Interviewer: The target is a ribosomal L7Ae/L30e/S12e/Gadd45 family protein from Veillonella.

Target sequence: MNEDKILNLLGLAQRAGKVISGDFIVEKAIKRKEPKLVLLAGDCAANNEKKYTQLAETHQIPFHSIANKEALGTAIGKEVRVVVAVLDDGFAKAILKEIDR

Starting minibinder: PPSEAELGRRVYRRLSRAVPGAPSSEKARAAEEGARFLERAGASEDRLERYLDAFVDLVEEYEIGPESWPAVLRVAVRLVREAERRERRR

The predicted pose of the binder on its target:
């Protein structure tokens, strides 16, 4: 796993208009089956981890825990972010490939 | 300025070199969409090479799938233009 490359990819996806973030926004999107990938900060609270693990499993969306809240926020040009979602299949597959490397 | 047809041929050729195993249908689709965007964006001949270099560099480096290539091209053009604006302000 090359975390820096994943974060750079996330930043590119954000610039392409293909990323959403934030607890409320991402949860609603998951329930509508919109995301192609959900990324959770590795330092999030246990409640958030349980919530998004269950949501991702229920809606069959790929889900991974990476980096931390500050890194996720910085990667997409925002402050702290607990959760982000990638809406585009090409970007999502590229990120997943880096996770599995 | 390059015609839409010329722009499409350029995008297709660059994708063929950058991703030699890519399906011809995916390259053609990206070339068609990319050409329309480049024409609408006013891509000049003297800047076109920089846009395409940035585009294929992103596709190659990040191994981005073909369904996203038109979006990557749009990002590449924006990044080049932002860099050029910063250079003029120095």
């Amino acid at each position: 796993m090359n975390e820096d490359k994943i974060l750079n990819l996330l930043g590119l996806a954000q610039r392409a208009g293909k990323v959403i973030s934030g607890d409320f926004i991402v949860e609603k999107a998951i329930k509508r089956k919109e995301p192609k990938l959900v990324l959770l900060a590795g330092d999030c609270a246990a409640n958030n981890e349980k919530k998004y693990t269950q949501l991702a499993e229920t809606h069959q969306i790929p889900f991974h825990s990476i980096a931390n809240k500050e890194a996720l926020g910085t990667a997409i040009g925002k402050e702290v972010r607990v959760v982000v979602a990638v809406l585009d299949d090409g970007f999502a597959k590229a990120i997943l490939k880096e996770i599995d490397r | 300025p390059p015609s839409e047809a010329e722009l499409g041929r350029r995008v297709y050729r660059r994708l063929s070199r950058a991703v030699p195993g890519a399906p011809s249908s995916e390259k053609a689709r990206a070339a068609e969409e990319g050409a329309r965007f480049l024409e609408r964006a006013g891509a000049s001949e003297d800047r076109l090479e920089r846009y395409l270099d940035a585009f294929v560099d992103l596709v190659e480096e990040y191994e981005i799938g073909p369904e996203s290539w038109p979006a990557v091209l749009r990002v590449a053009v924006r990044l080049v233009r932002e860099a050029e604006r910063r250079e003029r302000r120095r």

Designer: All structures and binding changes here are computed predictions, not measurements.

Interviewer: With the starting design as the template, would isoleucine in place of Ser68 be a gain or a loss for binding?

Designer: A large predicted loss. This binder loop serine hydrogen-bonds to the target's Asp88 and Gly90 backbone and rests against Phe91. Isoleucine has no hydroxyl for such bonds, which may explain why the variant has no reliable pose.

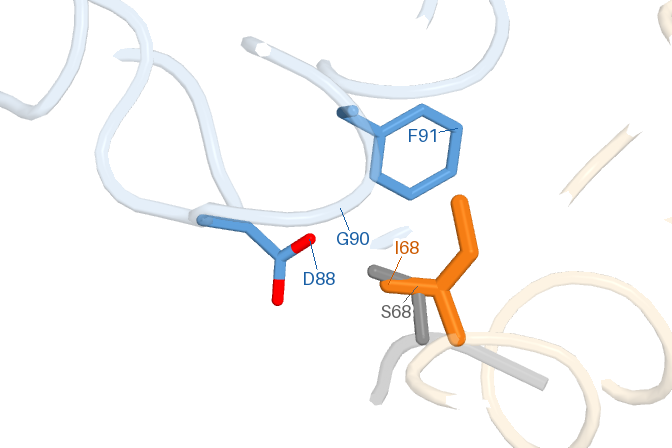
Isoleucine (orange) in place of Ser68 (gray), with target Asp88, Gly90 and Phe91 (blue). Dashes in these pictures mark polar contacts in a single prediction; the description keeps to bonds found in a majority of the models.

Interviewer: Do phenylalanine in place of Glu67 and tyrosine in place of Glu82 impair binding?

Designer: Yes, predicted binding is impaired. Glu67, in the loop, forms a salt bridge with target Lys93, and Glu82, in helix 4, forms one with Arg15. Both charges go and the pose becomes uncertain, but neither substitution can be singled out.

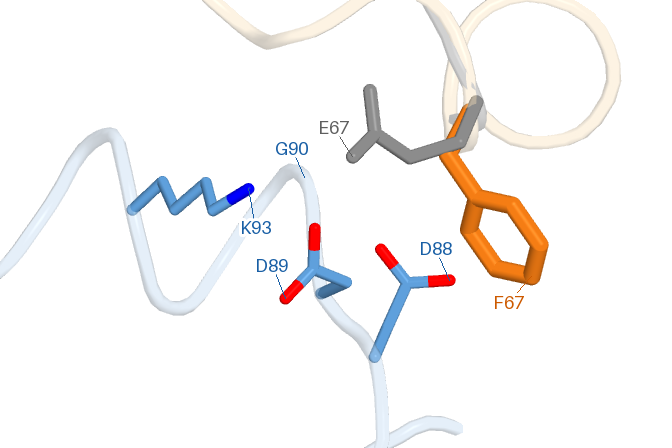
Phenylalanine in place of Glu67, with target Asp89, Gly90 and Lys93.

Interviewer: With asparagine in place of Ile64, is binding tighter or looser than the template's?

Designer: Much looser, as modelled. The loop isoleucine lies against target Leu9, a hydrophobic partner that probably suits an amide poorly. The variant cannot be placed with confidence.

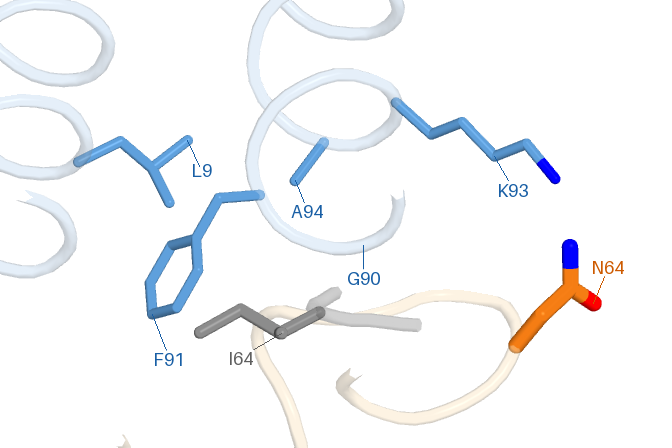
Asparagine in place of Ile64, overlaid on the template's pose, with target Leu9 and Phe91.

Interviewer: What is the impact of lysine in place of Glu63?

Designer: Predicted binding strength falls sharply. This loop glutamate pairs with target Lys97 and Arg101, which would presumably repel a lysine. No dependable pose emerges.

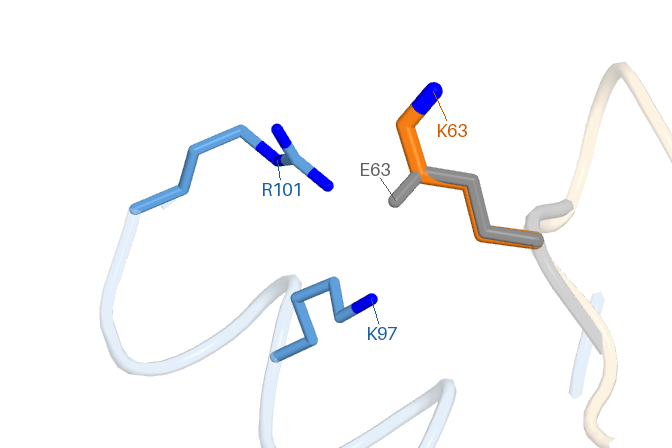
Lysine in place of Glu63, overlaid on the template's pose, with target Lys97 and Arg101.

Interviewer: Would tryptophan in place of Tyr62 be a gain or a loss?

Designer: A predicted loss. The loop tyrosine nestles against target Lys5, Asn8, Leu9 and Leu12. The larger ring may fit that surface less well, though its placement is uncertain.

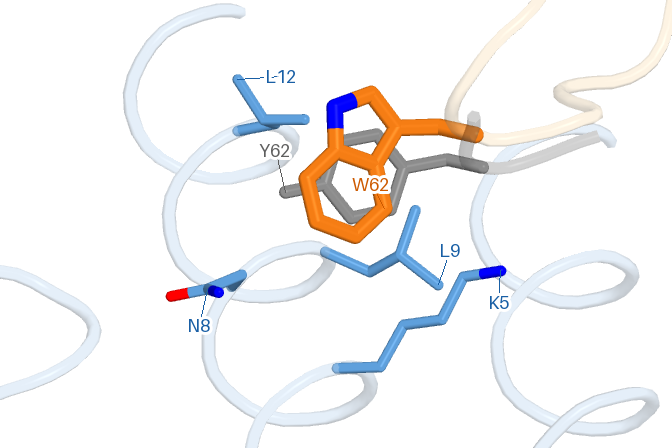
Tryptophan in place of Tyr62, with target Lys5, Asn8, Leu9 and Leu12.

Interviewer: Do tryptophan in place of Glu63 and methionine in place of Val75 impair binding?

Designer: Yes, severely, in the prediction. The charge behind Glu63's salt bridges disappears, and a longer side chain arrives where helix 4 meets target Arg15 and Ala16. Either could be responsible, and the pose is unresolved.

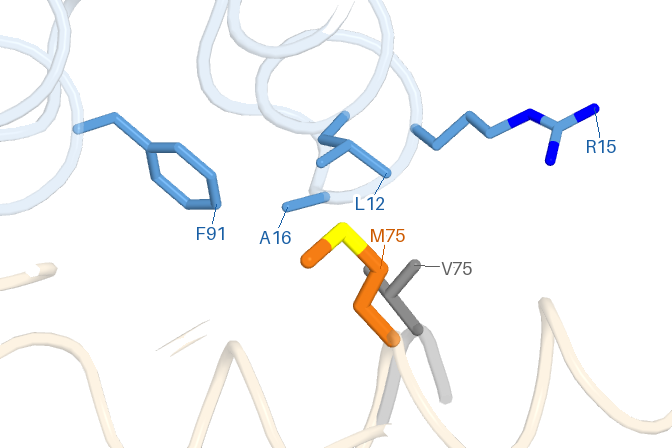
Methionine in place of Val75, with target Leu12, Arg15 and Ala16.

Interviewer: With aspartate in place of Ser68 and alanine in place of Val72, is binding tighter or looser?

Designer: Far looser, as computed, with no trustworthy pose. Aspartate would bring negative charge near target Asp88, while alanine shortens the helix 4 side chain touching target Phe91. Both may contribute.

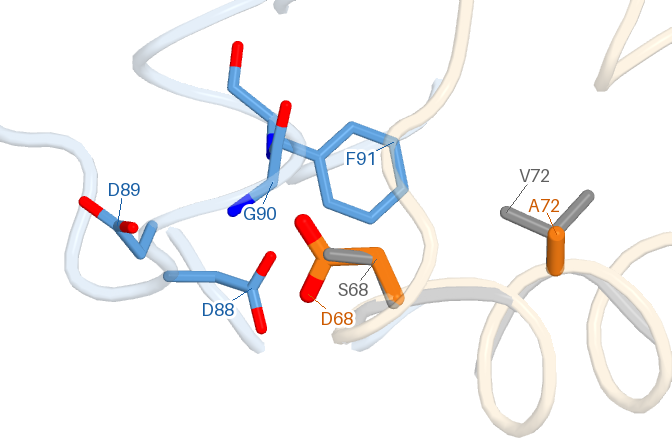
Aspartate in place of Ser68 and alanine in place of Val72, overlaid on the template's pose, with target Asp88 and Phe91.

Interviewer: How does methionine in place of Leu58 affect binding strength?

Designer: Predicted strength is about the same. Either side chain reaches from helix 3 to target Leu12, suggesting some freedom among hydrophobic residues. The template keeps leucine.

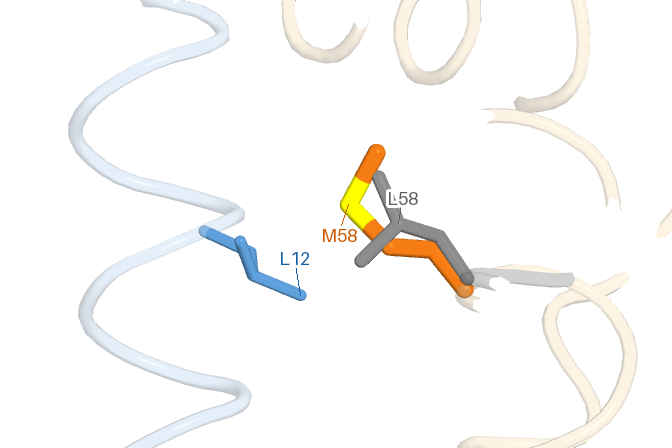
Methionine in place of Leu58, with target Leu12.

Interviewer: Would lysine in place of Tyr62, with valine in place of Ser68, be a gain or a loss?

Designer: A large computed loss. The binder gives up both the ring against target Leu9 and Leu12 and the hydroxyl beside Asp88. No clear pose remains, and the two effects cannot be separated here.

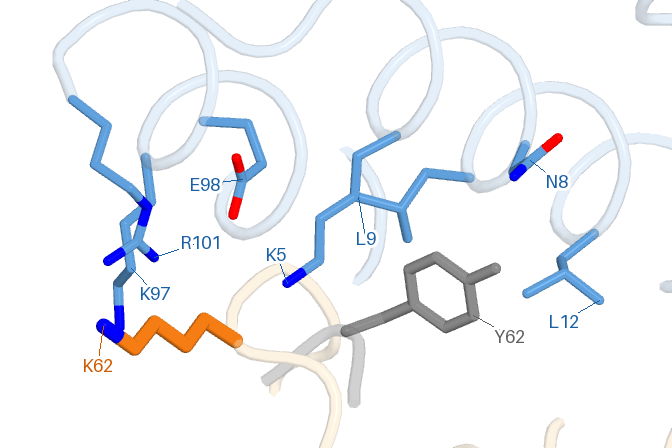
Lysine in place of Tyr62, overlaid on the template's pose, with target Lys5, Leu9, Leu12 and Lys97.

Interviewer: Does glycine in place of Glu63 impair binding?

Designer: Yes, modelled binding is impaired, and the pose is doubtful. Glycine cannot form salt bridges with target Lys97 and Arg101, and it may also loosen the loop.

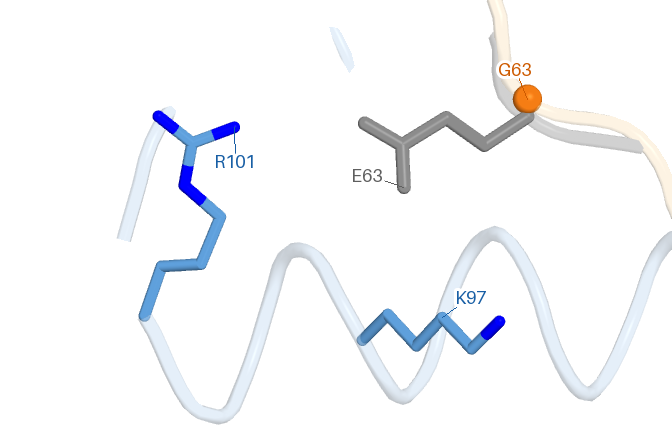
Glycine in place of Glu63, with target Lys97 and Arg101.

Interviewer: With leucine in place of Val72, is binding tighter or looser?

Designer: Much tighter, by prediction. Both residues touch target Phe91, so the contacts alone do not explain the gain; leucine's longer reach may fill the space beside the ring better. This variant becomes the template.

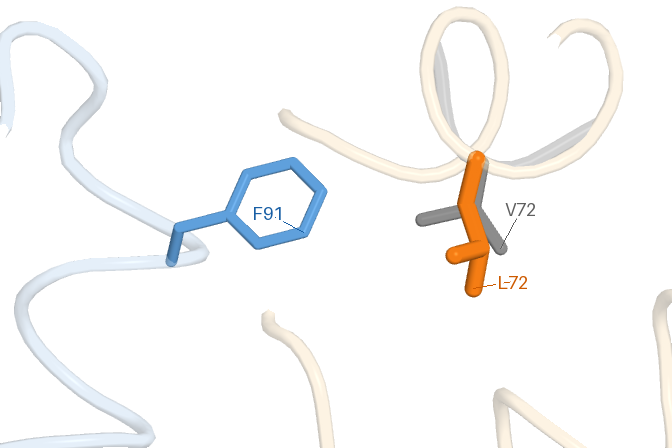
Leucine in place of Val72, with target Phe91.

Interviewer: What is the impact of arginine in place of Glu33 together with glutamate in place of Arg78?

Designer: Predicted binding strength increases. In helix 4, Arg78 only grazes target Arg15, whereas glutamate forms a salt bridge with it. Binder Gly65 also gains a backbone hydrogen bond with target Gly90. Position 33, in helix 2, has no steady target contact either way, so the new charge pair is a plausible cause, though not isolated. Both substitutions enter the template.

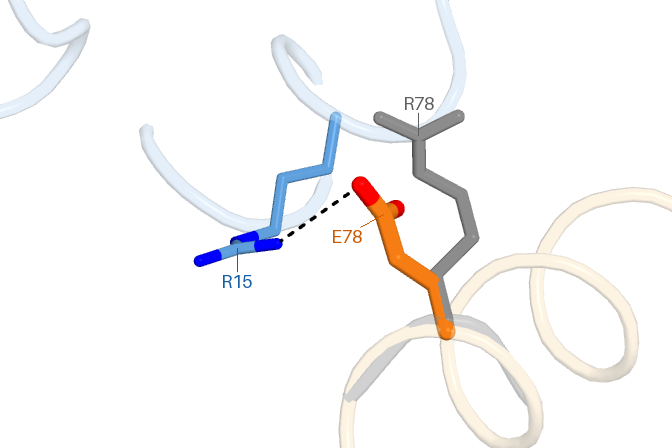
Glutamate in place of Arg78, with target Arg15.

Interviewer: Would tyrosine in place of Glu82, alone this time, be a gain or a loss?

Designer: A predicted loss. Tyrosine makes no lasting target contact, and target Arg15 loses its salt bridges to both Glu82 and Glu78. Glu82 may help hold that arginine in position.

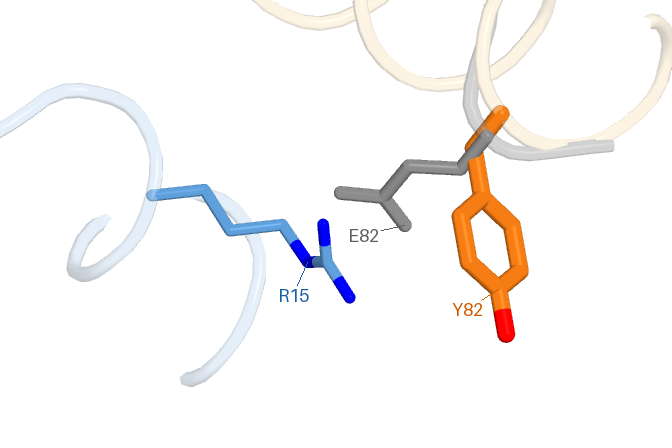
Tyrosine in place of Glu82, with target Arg15.

Interviewer: Does leucine in place of Ile64 impair binding?

Designer: Yes, greatly, as modelled. Leucine still touches target Leu9 and Phe91, but the Gly65 backbone bond goes, as do salt bridges from binder Glu61 and Glu67 to target Lys5 and Lys93, respectively. Isoleucine's branching may set the loop's shape.

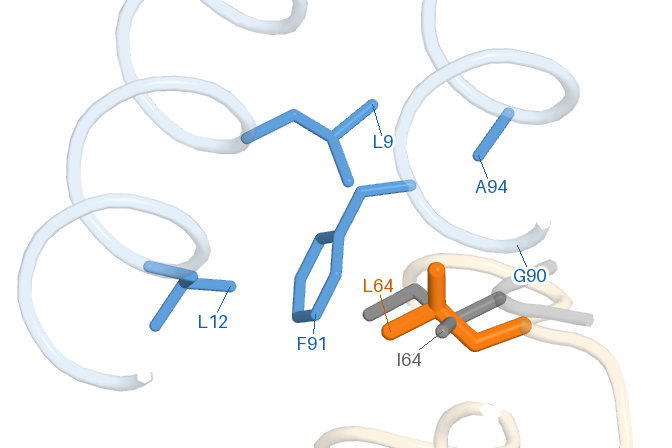
Leucine in place of Ile64, with target Leu9, Gly90 and Phe91.

Interviewer: With proline in place of Val19 and alanine in place of Arg74, is binding tighter or looser?

Designer: Looser, by prediction. Loop position 19 has no steady target contact before or after. Arg74, in helix 4, brushes target Ala16, while alanine loses that touch. Binder Glu61 gains packing against target Lys5, but Gly65 and Ser68 lose hydrogen bonds to the target backbone at Gly90 and Phe91. Which substitution matters is unclear.

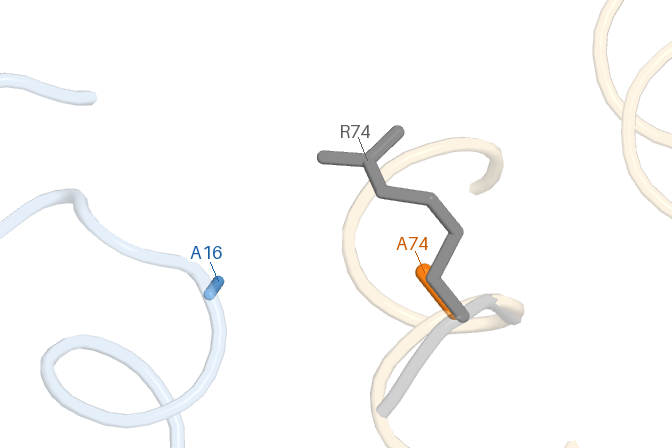
Alanine in place of Arg74, with target Ala16.

Interviewer: What does proline in place of Glu63 do to binding strength?

Designer: Computed strength drops steeply. Proline trades the salt bridges with target Lys97 and Arg101 for contact with Ala94. Binder Glu61 and Gly65 also lose their bonds to the target, suggesting that the rigid ring distorts the loop.

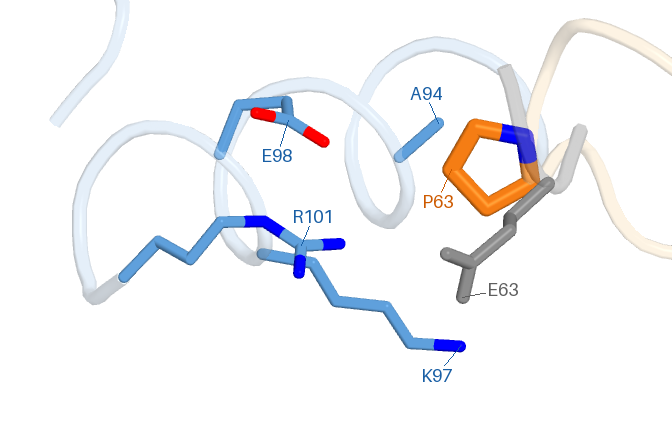
Proline in place of Glu63, with target Ala94, Lys97 and Arg101.

Interviewer: Would lysine in place of Tyr62, by itself, be a gain or a loss?

Designer: A large predicted loss, leaving no credible pose. A flexible, charged chain probably cannot cover target Leu9 and Leu12 as tyrosine does, and target Lys5 may repel it.

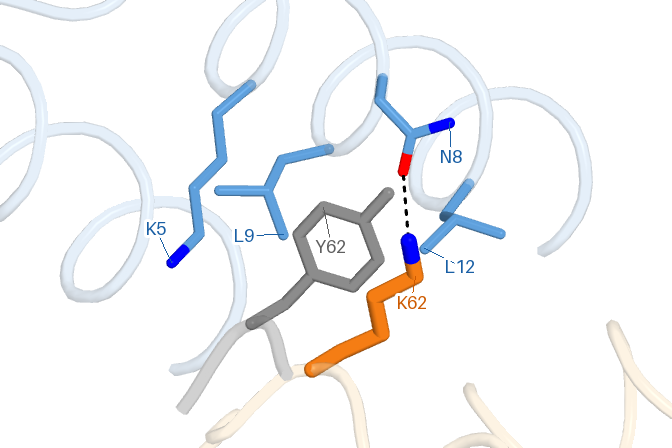
Lysine in place of Tyr62, with target Lys5, Asn8, Leu9 and Leu12.

Interviewer: Does serine in place of Val75 impair binding?

Designer: No, it improves predicted binding. Valine sits against target Arg15 and Ala16; serine instead touches Leu12 and hydrogen-bonds to its backbone. Binder Leu79 gains contact with Leu12, and Glu78 and Glu82 pack against Arg15, so helix 4 may settle closer. That apparently outweighs losing Glu61's bonds to target Lys5 and Tyr62's contact with target Asn8. Serine joins the template.

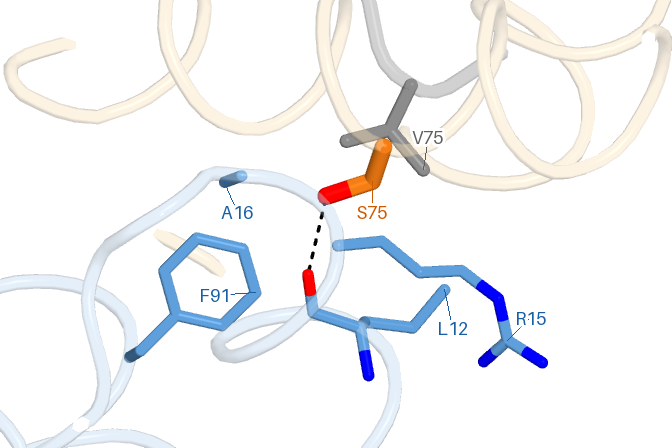
Serine in place of Val75, with target Leu12, Arg15 and Ala16.

Interviewer: Which design is best overall?

Designer: The one carrying Arg33, Leu72, Ser75 and Glu78. It is predicted to bind far better than the start, with a confidently modelled interface.

Its sequence: PPSEAELGRRVYRRLSRAVPGAPSSEKARAAERGARFLERAGASEDRLERYLDAFVDLVEEYEIGPESWPALLRSAVELVREAERRERRR

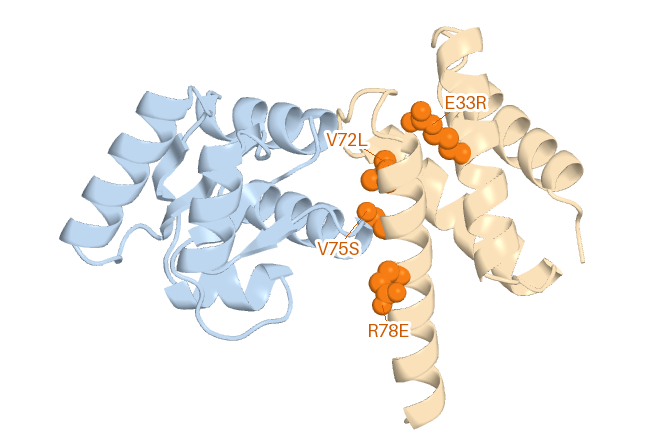
The final complex, with the target pale blue, the binder pale orange and side chains that differ from the start as orange spheres.

Interviewer: What does this target want from a binder?

Designer: In the binder's loop, the predictions favor Tyr62 and Ile64 against the target's hydrophobic Leu9, Leu12 and Phe91, acidic Glu63 facing Lys97, and Ser68's hydroxyl beside Asp88 and Gly90. Position 58 accepts leucine or methionine. In helix 4, they favor leucine at 72 against target Phe91, a small hydrogen-bonding serine at 75 by Leu12, and glutamates at 78 and 82 around Arg15.

They disfavor lysine at 62 or 63, losing the acid at 63 or 82, and a bulky hydrophobic residue at 68. Even conservative loop substitutions, tryptophan at 62 or leucine at 64, weaken predicted binding, so shape appears to matter there alongside chemistry.